User: How can a minibinder grip a shallow surface that mixes exposed aromatic rings with polar and charged groups? The target is an SH3 domain-containing protein from Lepeophtheirus salmonis.

Target sequence: MKVFNTQHTIVPPNITSPSSTKIPHPKSTRGALAPREKFKCIATFPASGKYELNMEENDIVYLNSRREDGWCKGTSERTGQVGLFPISFVTKINPQ

Starting binder: GIRKYEITATKLEIGRENGRRYLSFTDIDTGRSYRLYFGRAEDDGDDYRAPYLLVYDANGAPLSERRVLEVRMEKLADGRYIIYIYVEPPQ

The two are predicted to dock like this:
């Protein structure tokens, strides 16, 4: 007999934390003190799944963050999209 | 010690298998083929794994499986790729 007991009503208790809001403050965009790091895509990376960044060869990508497992989050200059990609698909373009 | 592969390939094939993106390529100098699995793009915590490399001989027979420490790629002016892979020694 298969019985799903849902007596624990799914209503989450409203724990109203007065300062539960992390303020997404745009000031954290202060790479303004330094140029944003640019990377160039050296091999086409077709996105698979909704979190990956679609990159065409020679696209310029700005790096937002890098994970220790080799995945990166970045922004495509061509499309303005943000997504994940392997660092090995890009090479850094150093400003002078 | 850490082992280094330096592979010259004319073509890269990219795919997905069981939630992992992978890169497949063949070394034009040796005929060996390689499949490089990346970690999962979406980190769900339960299936986090380091990248790993499968190596096959020229006949497609498996030679080794290695945990990957670092991957770098370059594209040459003639369109070929140089792929540098640093791996842990066999365990």
């Amino acid at each position: 007999m298969k019985v799903f007991n849902t007596q624990h009503t799914i209503v989450p208790p409203n724990i109203t934390s007065p300062s539960s809001t992390k303020i997404p403050h745009p000031k954290s965009t202060r790479g303004a003190l330094a140029p944003r790091e640019k990377f160039k895509c050296i091999a086409t990376f077709p996105a698979s799944g909704k979190y990956e960044l679609n990159m065409e060869e020679n696209d310029i990508v700005y790096l937002n963050s890098r994970r220790e497992d080799g995945w990166c989050k970045g922004t495509s200059e061509r499309t303005g999209q943000v997504g994940l990609f392997p660092i090995s698909f890009v090479t850094k373009i150093n400003p002078q | 010690g850490i082992r280094k592969y330096e592979i010259t390939a004319t073509k890269l094939e990219i795919g997905r298998e069981n939630g992992r993106r992978y890169l497949s390529f063949t070394d034009i100098d040796t005929g060996r083929s390689y499949r490089l699995y990346f970690g999962r793009a979406e980190d769900d915590g339960d299936d986090y794994r380091a990248p790993y490399l499968l190596v096959y001989d020229a006949n497609g027979a498996p030679l080794s499986e290695r945990r990957v420490l670092e991957v770098r790629m370059e594209k040459l002016a003639d369109g070929r790729y140089i792929i540098y892979i640093y791996v842990e020694p066999p365990q």

Model: It has to cover the rings while finding partners for any polar groups it shields from water. The structures and binding effects here are computed, not measured, and may be mistaken.

User: What does R16→E do on the binder's second strand?

Model: R16 forms a salt bridge with target E52 and hydrogen bonds to the backbone and side chain of target S48. With glutamate, predicted affinity falls sharply. E16 has no lasting contact and the binder shifts, probably because an acid cannot replace those bonds and is repelled by E52.

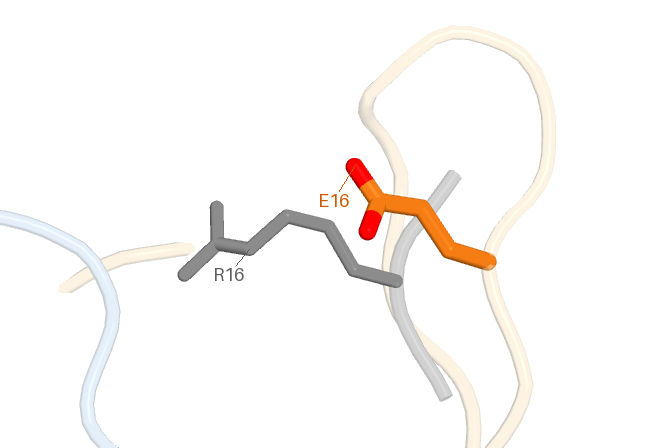
R16→E, with the old side chain gray and the new one orange; target residues, blue in close-ups, are too distant to appear. Each close-up shows one of several predicted models, with close polar atoms joined by dashes; the text counts only contacts that most of the models share.

User: And L23→K, on the third strand?

Model: L23 rests against target F89. The variant is predicted to bind much more weakly. Lysine still touches F89 and bonds to the backbone of target S88, but the binder moves and its R16 loses the salt bridge. A charge seems poorly suited to this nonpolar spot.

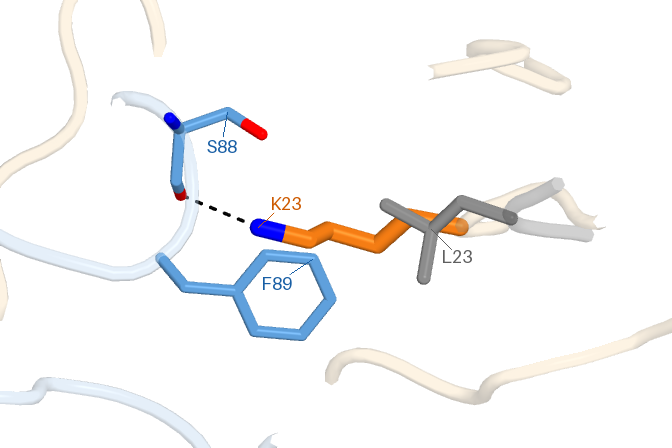
L23→K beside target S88 and F89.

User: What about I14→L, on the second strand?

Model: I14 lies against target F45, P46 and F89. Leucine is predicted to bind more tightly, giving the best design so far, on which the next steps build. It touches F45 and F89 in an adjusted pose. No added contact explains the gain, though its different branching may fit the rings better.

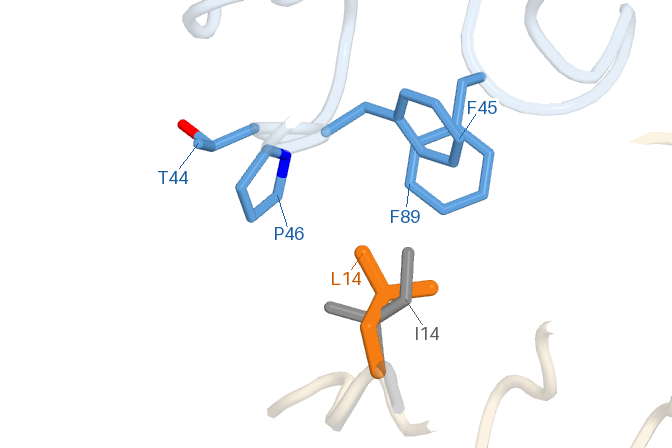
I14→L with target T44, F45, P46 and F89.

User: How does Y86→K fare on the eighth strand?

Model: Y86 has no regular partner on the target, and predicted affinity is essentially unchanged. Lysine finds none either, although binder P51 now meets target D69. The substitution is not kept.

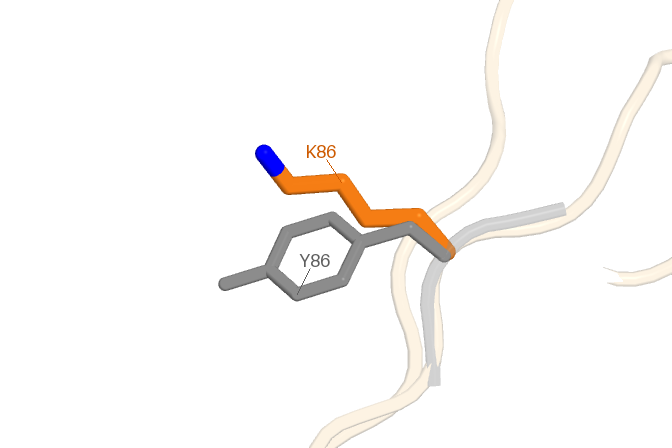
Y86→K, with no target residue near enough to show.

User: What happens with F38→W?

Model: F38 sits in a binder loop, against target W71, P86 and F89. Tryptophan is expected to reduce affinity greatly. It also reaches target F45 and P46, but binder L14 comes away from F45 and F89, and binder R16 loses a hydrogen bond. The larger ring apparently gains contacts at its neighbors' expense.

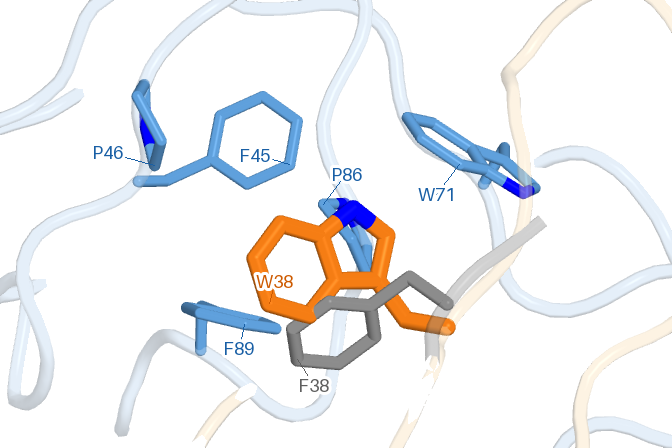
F38→W among target F45, P46, W71, P86 and F89.

User: And R40→Y with A41→R, in the same loop?

Model: Both original residues bond through their backbones to target R67, and A41 nestles against target W71 and L84. The pair scores far below the best design so far. Y40 only grazes target D69, R41 holds no contact, and binder E42 leaves target Y51. The loop is probably unseated, though either substitution could be responsible.

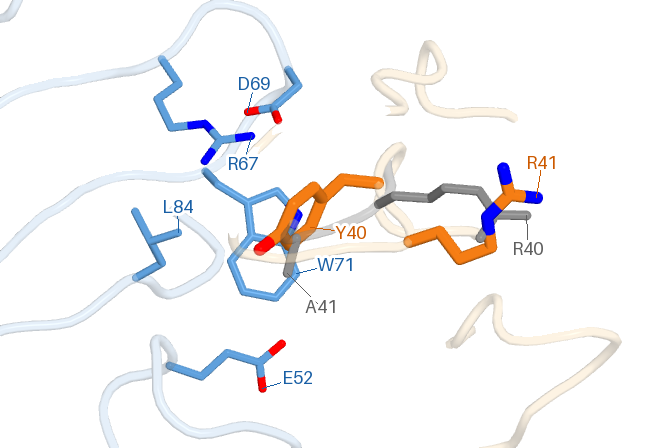
R40→Y and A41→R with target E52, R67, D69, W71 and L84.

User: What of K4→T with D27→Q, on the first and third strands?

Model: Neither original residue engages the target, and the pair is predicted to be harmless. The replacements also stay unengaged, while binder L23 loses touch with target F89. Neither is carried forward.

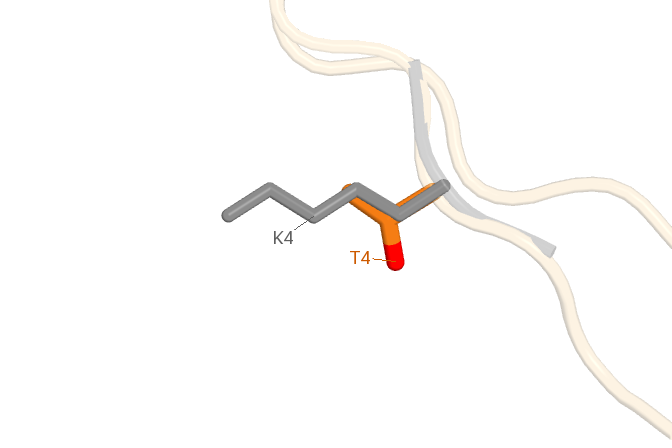
K4→T, with no target residue in drawing range.

User: Suppose the step is A41→W alone?

Model: This replaces the alanine that touches target W71 and L84 and bonds to target R67. Predicted affinity falls. Tryptophan keeps only the L84 contact, and binder E42 again parts from target Y51. A small side chain likely lets this loop's backbone approach the target.

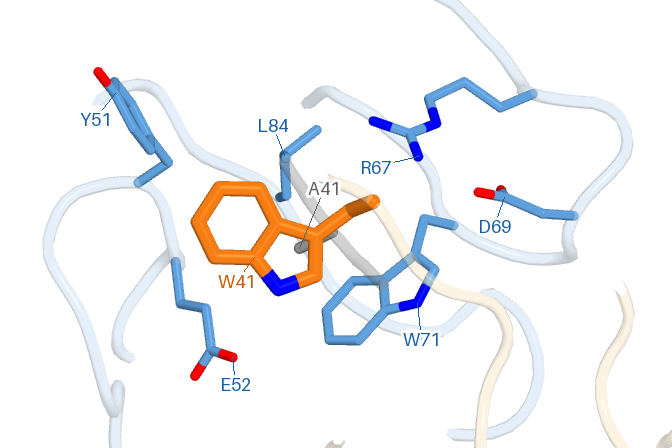
A41→W with target Y51, E52, R67, D69, W71 and L84.

User: What does K4→R do?

Model: K4 makes no consistent target contact, and the variant scores level with the best design so far. Arginine keeps the charge and gains no partner, so lysine stays.

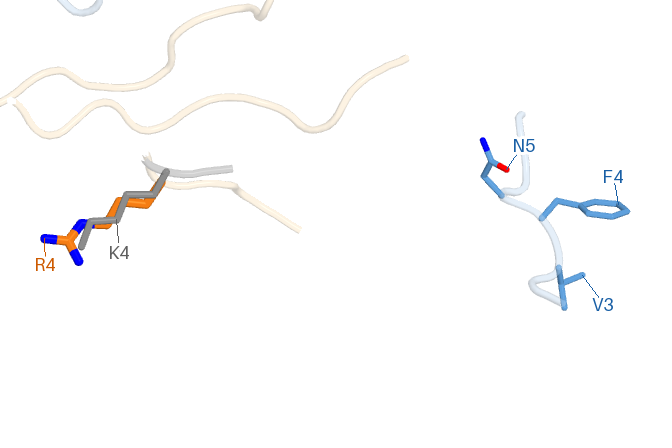
K4→R near target V3, F4 and N5.

User: How about R21→M, on the third strand?

Model: R21 lies along target F45, S48 and E52, forming a salt bridge with E52 and a hydrogen bond to the backbone of target P46. Methionine is predicted to be harmful. It settles against target F45, W71 and P86 as the binder shifts, but makes neither polar link. Nonpolar contact seems unable to compensate for them.

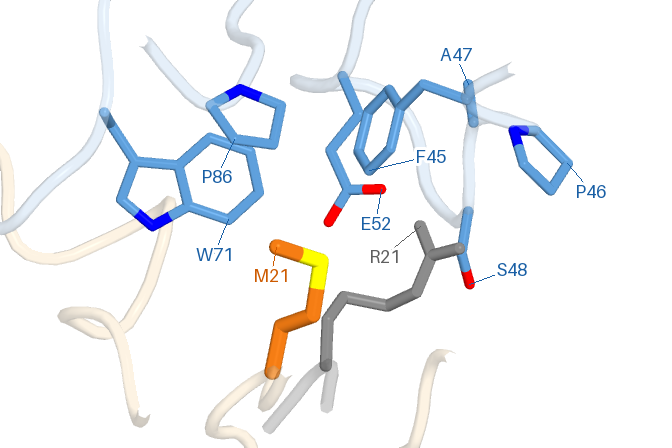
R21→M with target residues including F45, P46, E52, W71 and P86.

User: And L23→I together with R40→K?

Model: L23 touches target F89, and the R40 backbone bonds to target R67. Predicted affinity holds steady. Both interactions survive, plausibly because isoleucine remains nonpolar and lysine offers the same backbone. The pair is not adopted.

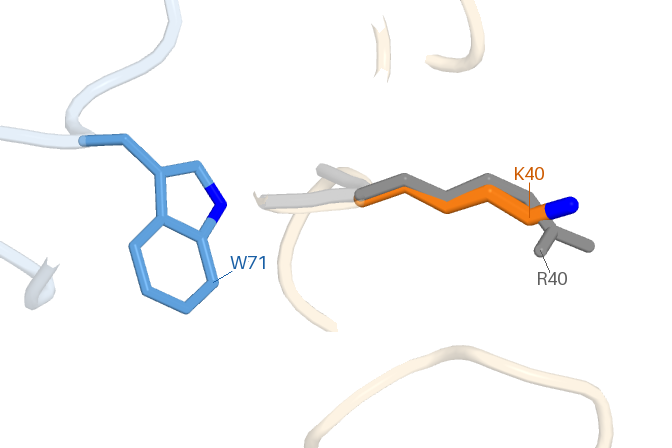
R40→K beside target W71.

User: What about R16→M with R72→K?

Model: R16 bonds to target S48 and E52, while R72, on the seventh strand, has no steady partner. This design is predicted to bind far more weakly. M16 merely brushes S48, and K72 remains unengaged. Losing the polar bonds at position 16 is the likelier cause, though this step does not isolate it.

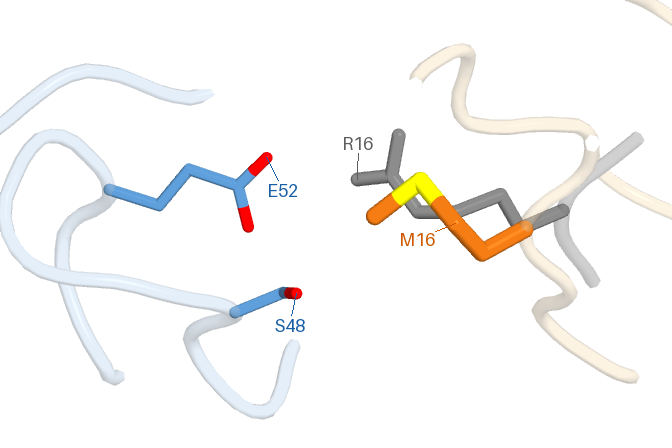
R16→M with target S48 and E52.

User: And R16→Q with D27→S?

Model: Again R16 starts out bonded to target S48 and E52, and D27 is off the interface. The pair is expected to reduce affinity. Q16 keeps a hydrogen bond to S48 but has no salt bridge, and S27 contacts nothing on the target. The retained bond may explain why the loss is milder than in the glutamate and methionine variants.

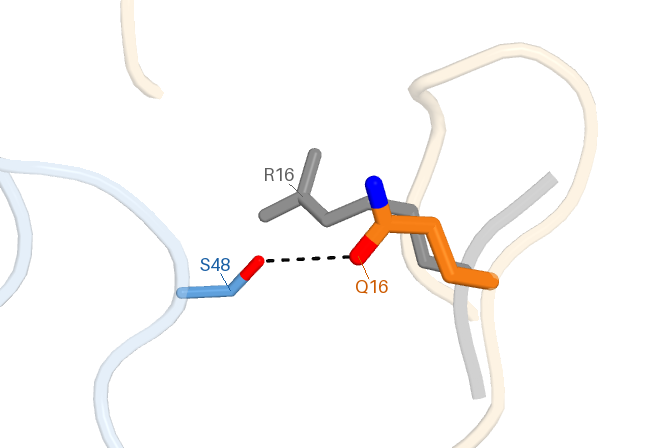
R16→Q beside target S48.

User: What comes of D44→E, in the binder's loop?

Model: D44 has no stable target contact, and the substitution is predicted to be harmless. The longer acid forms none either, and is not retained.

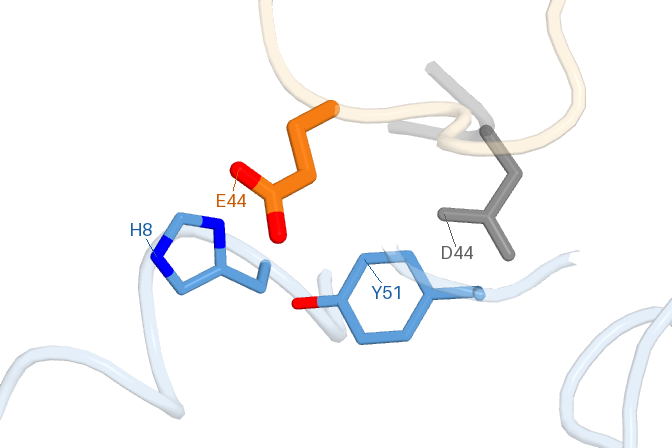
D44→E near target H8 and Y51.

User: How do R49→E and V71→A fare together?

Model: Loop residue R49 has no steady partner, while V71, on the seventh strand, touches target S88. Predicted affinity rises, and both join L14 in the best design so far. E49 only skims target I15 and D69, and A71 skims target I87 and S88. The binder resettles, bringing its Y48 against target R67, its P51 against target D69 and its Y81 against target I42, while some other contacts lapse. That reseating may underlie the gain, but neither substitution can be credited alone.

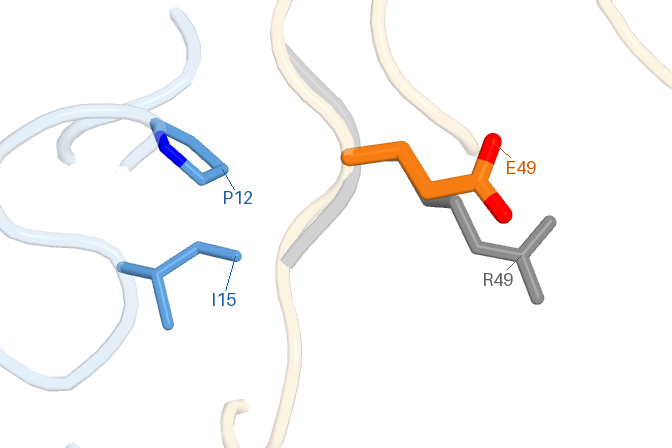
R49→E near target P12 and I15.

User: What does E65→R do on the sixth strand?

Model: E65 makes glancing contact with target M1. The variant scores about the same as the best design so far. The pose moves, but arginine finds no lasting partner, suggesting a peripheral position. Glutamate stays.

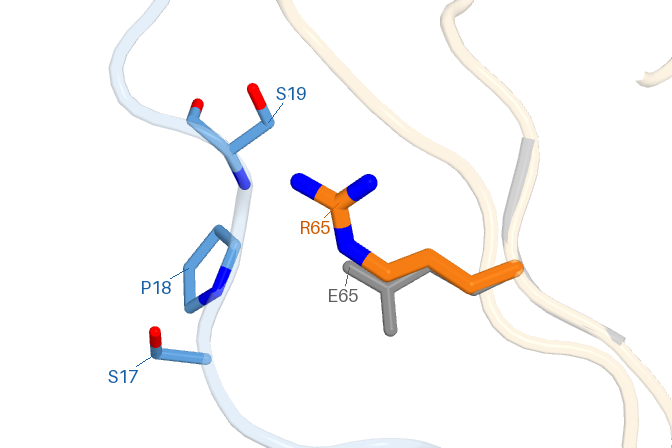
E65→R near target S17, P18 and S19.

User: And D43→P with I82→V?

Model: The backbone of loop residue D43 now bonds to target R67, while I82, on the eighth strand, makes no target contact. Predicted affinity falls. P43 leans on target Y51 without the R67 bond, and V82 stays off the interface. Proline may restrict the loop's shape, although an effect of valine cannot be excluded.

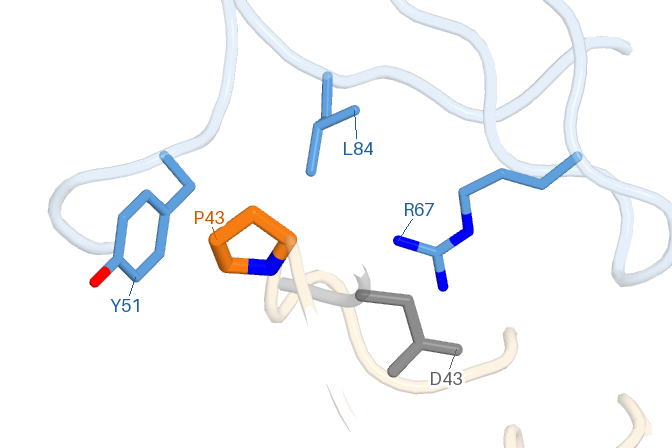
D43→P with target Y51, R67 and L84.

User: Which design comes out best overall?

Model: The one carrying I14→L, R49→E and V71→A. It is predicted to bind more tightly than the start, with a confidently modelled interface.

Final binder: GIRKYEITATKLELGRENGRRYLSFTDIDTGRSYRLYFGRAEDDGDDYEAPYLLVYDANGAPLSERRVLEARMEKLADGRYIIYIYVEPPQ

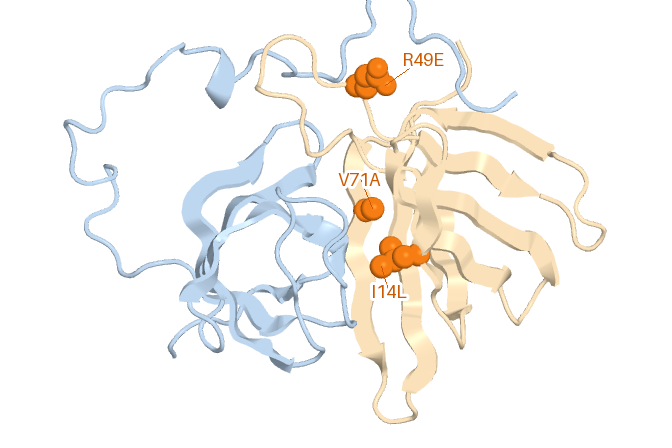
The final complex, with the target pale blue, the binder pale orange and the side chains that differ from the start as orange spheres.

User: So what does this target want from a binder?

Model: The predictions favor a closely fitted nonpolar cluster over target F45, P46, W71, P86 and F89: leucine at binder position 14, leucine or isoleucine at 23, and phenylalanine at 38. Beside it, they favor arginines at binder positions 16 and 21, which both pair with target E52 and hydrogen bond to target S48 and P46, respectively.

The binder's loop from 39 to 43 holds target W71 and R67 largely through its backbone, and appears to need a small residue at 41. At the edges of the model, binder K75 pairs with target E57, and binder Y48, M73 and Y81 add surface contact, though no step varies them. Binder E49 and A71 are supported only as a pair.

The predictions argue against lysine at binder position 23, extra bulk at 38 or 41, replacing the arginine at 16 or 21, and possibly proline at 43. A side chain that gains contacts can still lower predicted affinity when its neighbors lose theirs.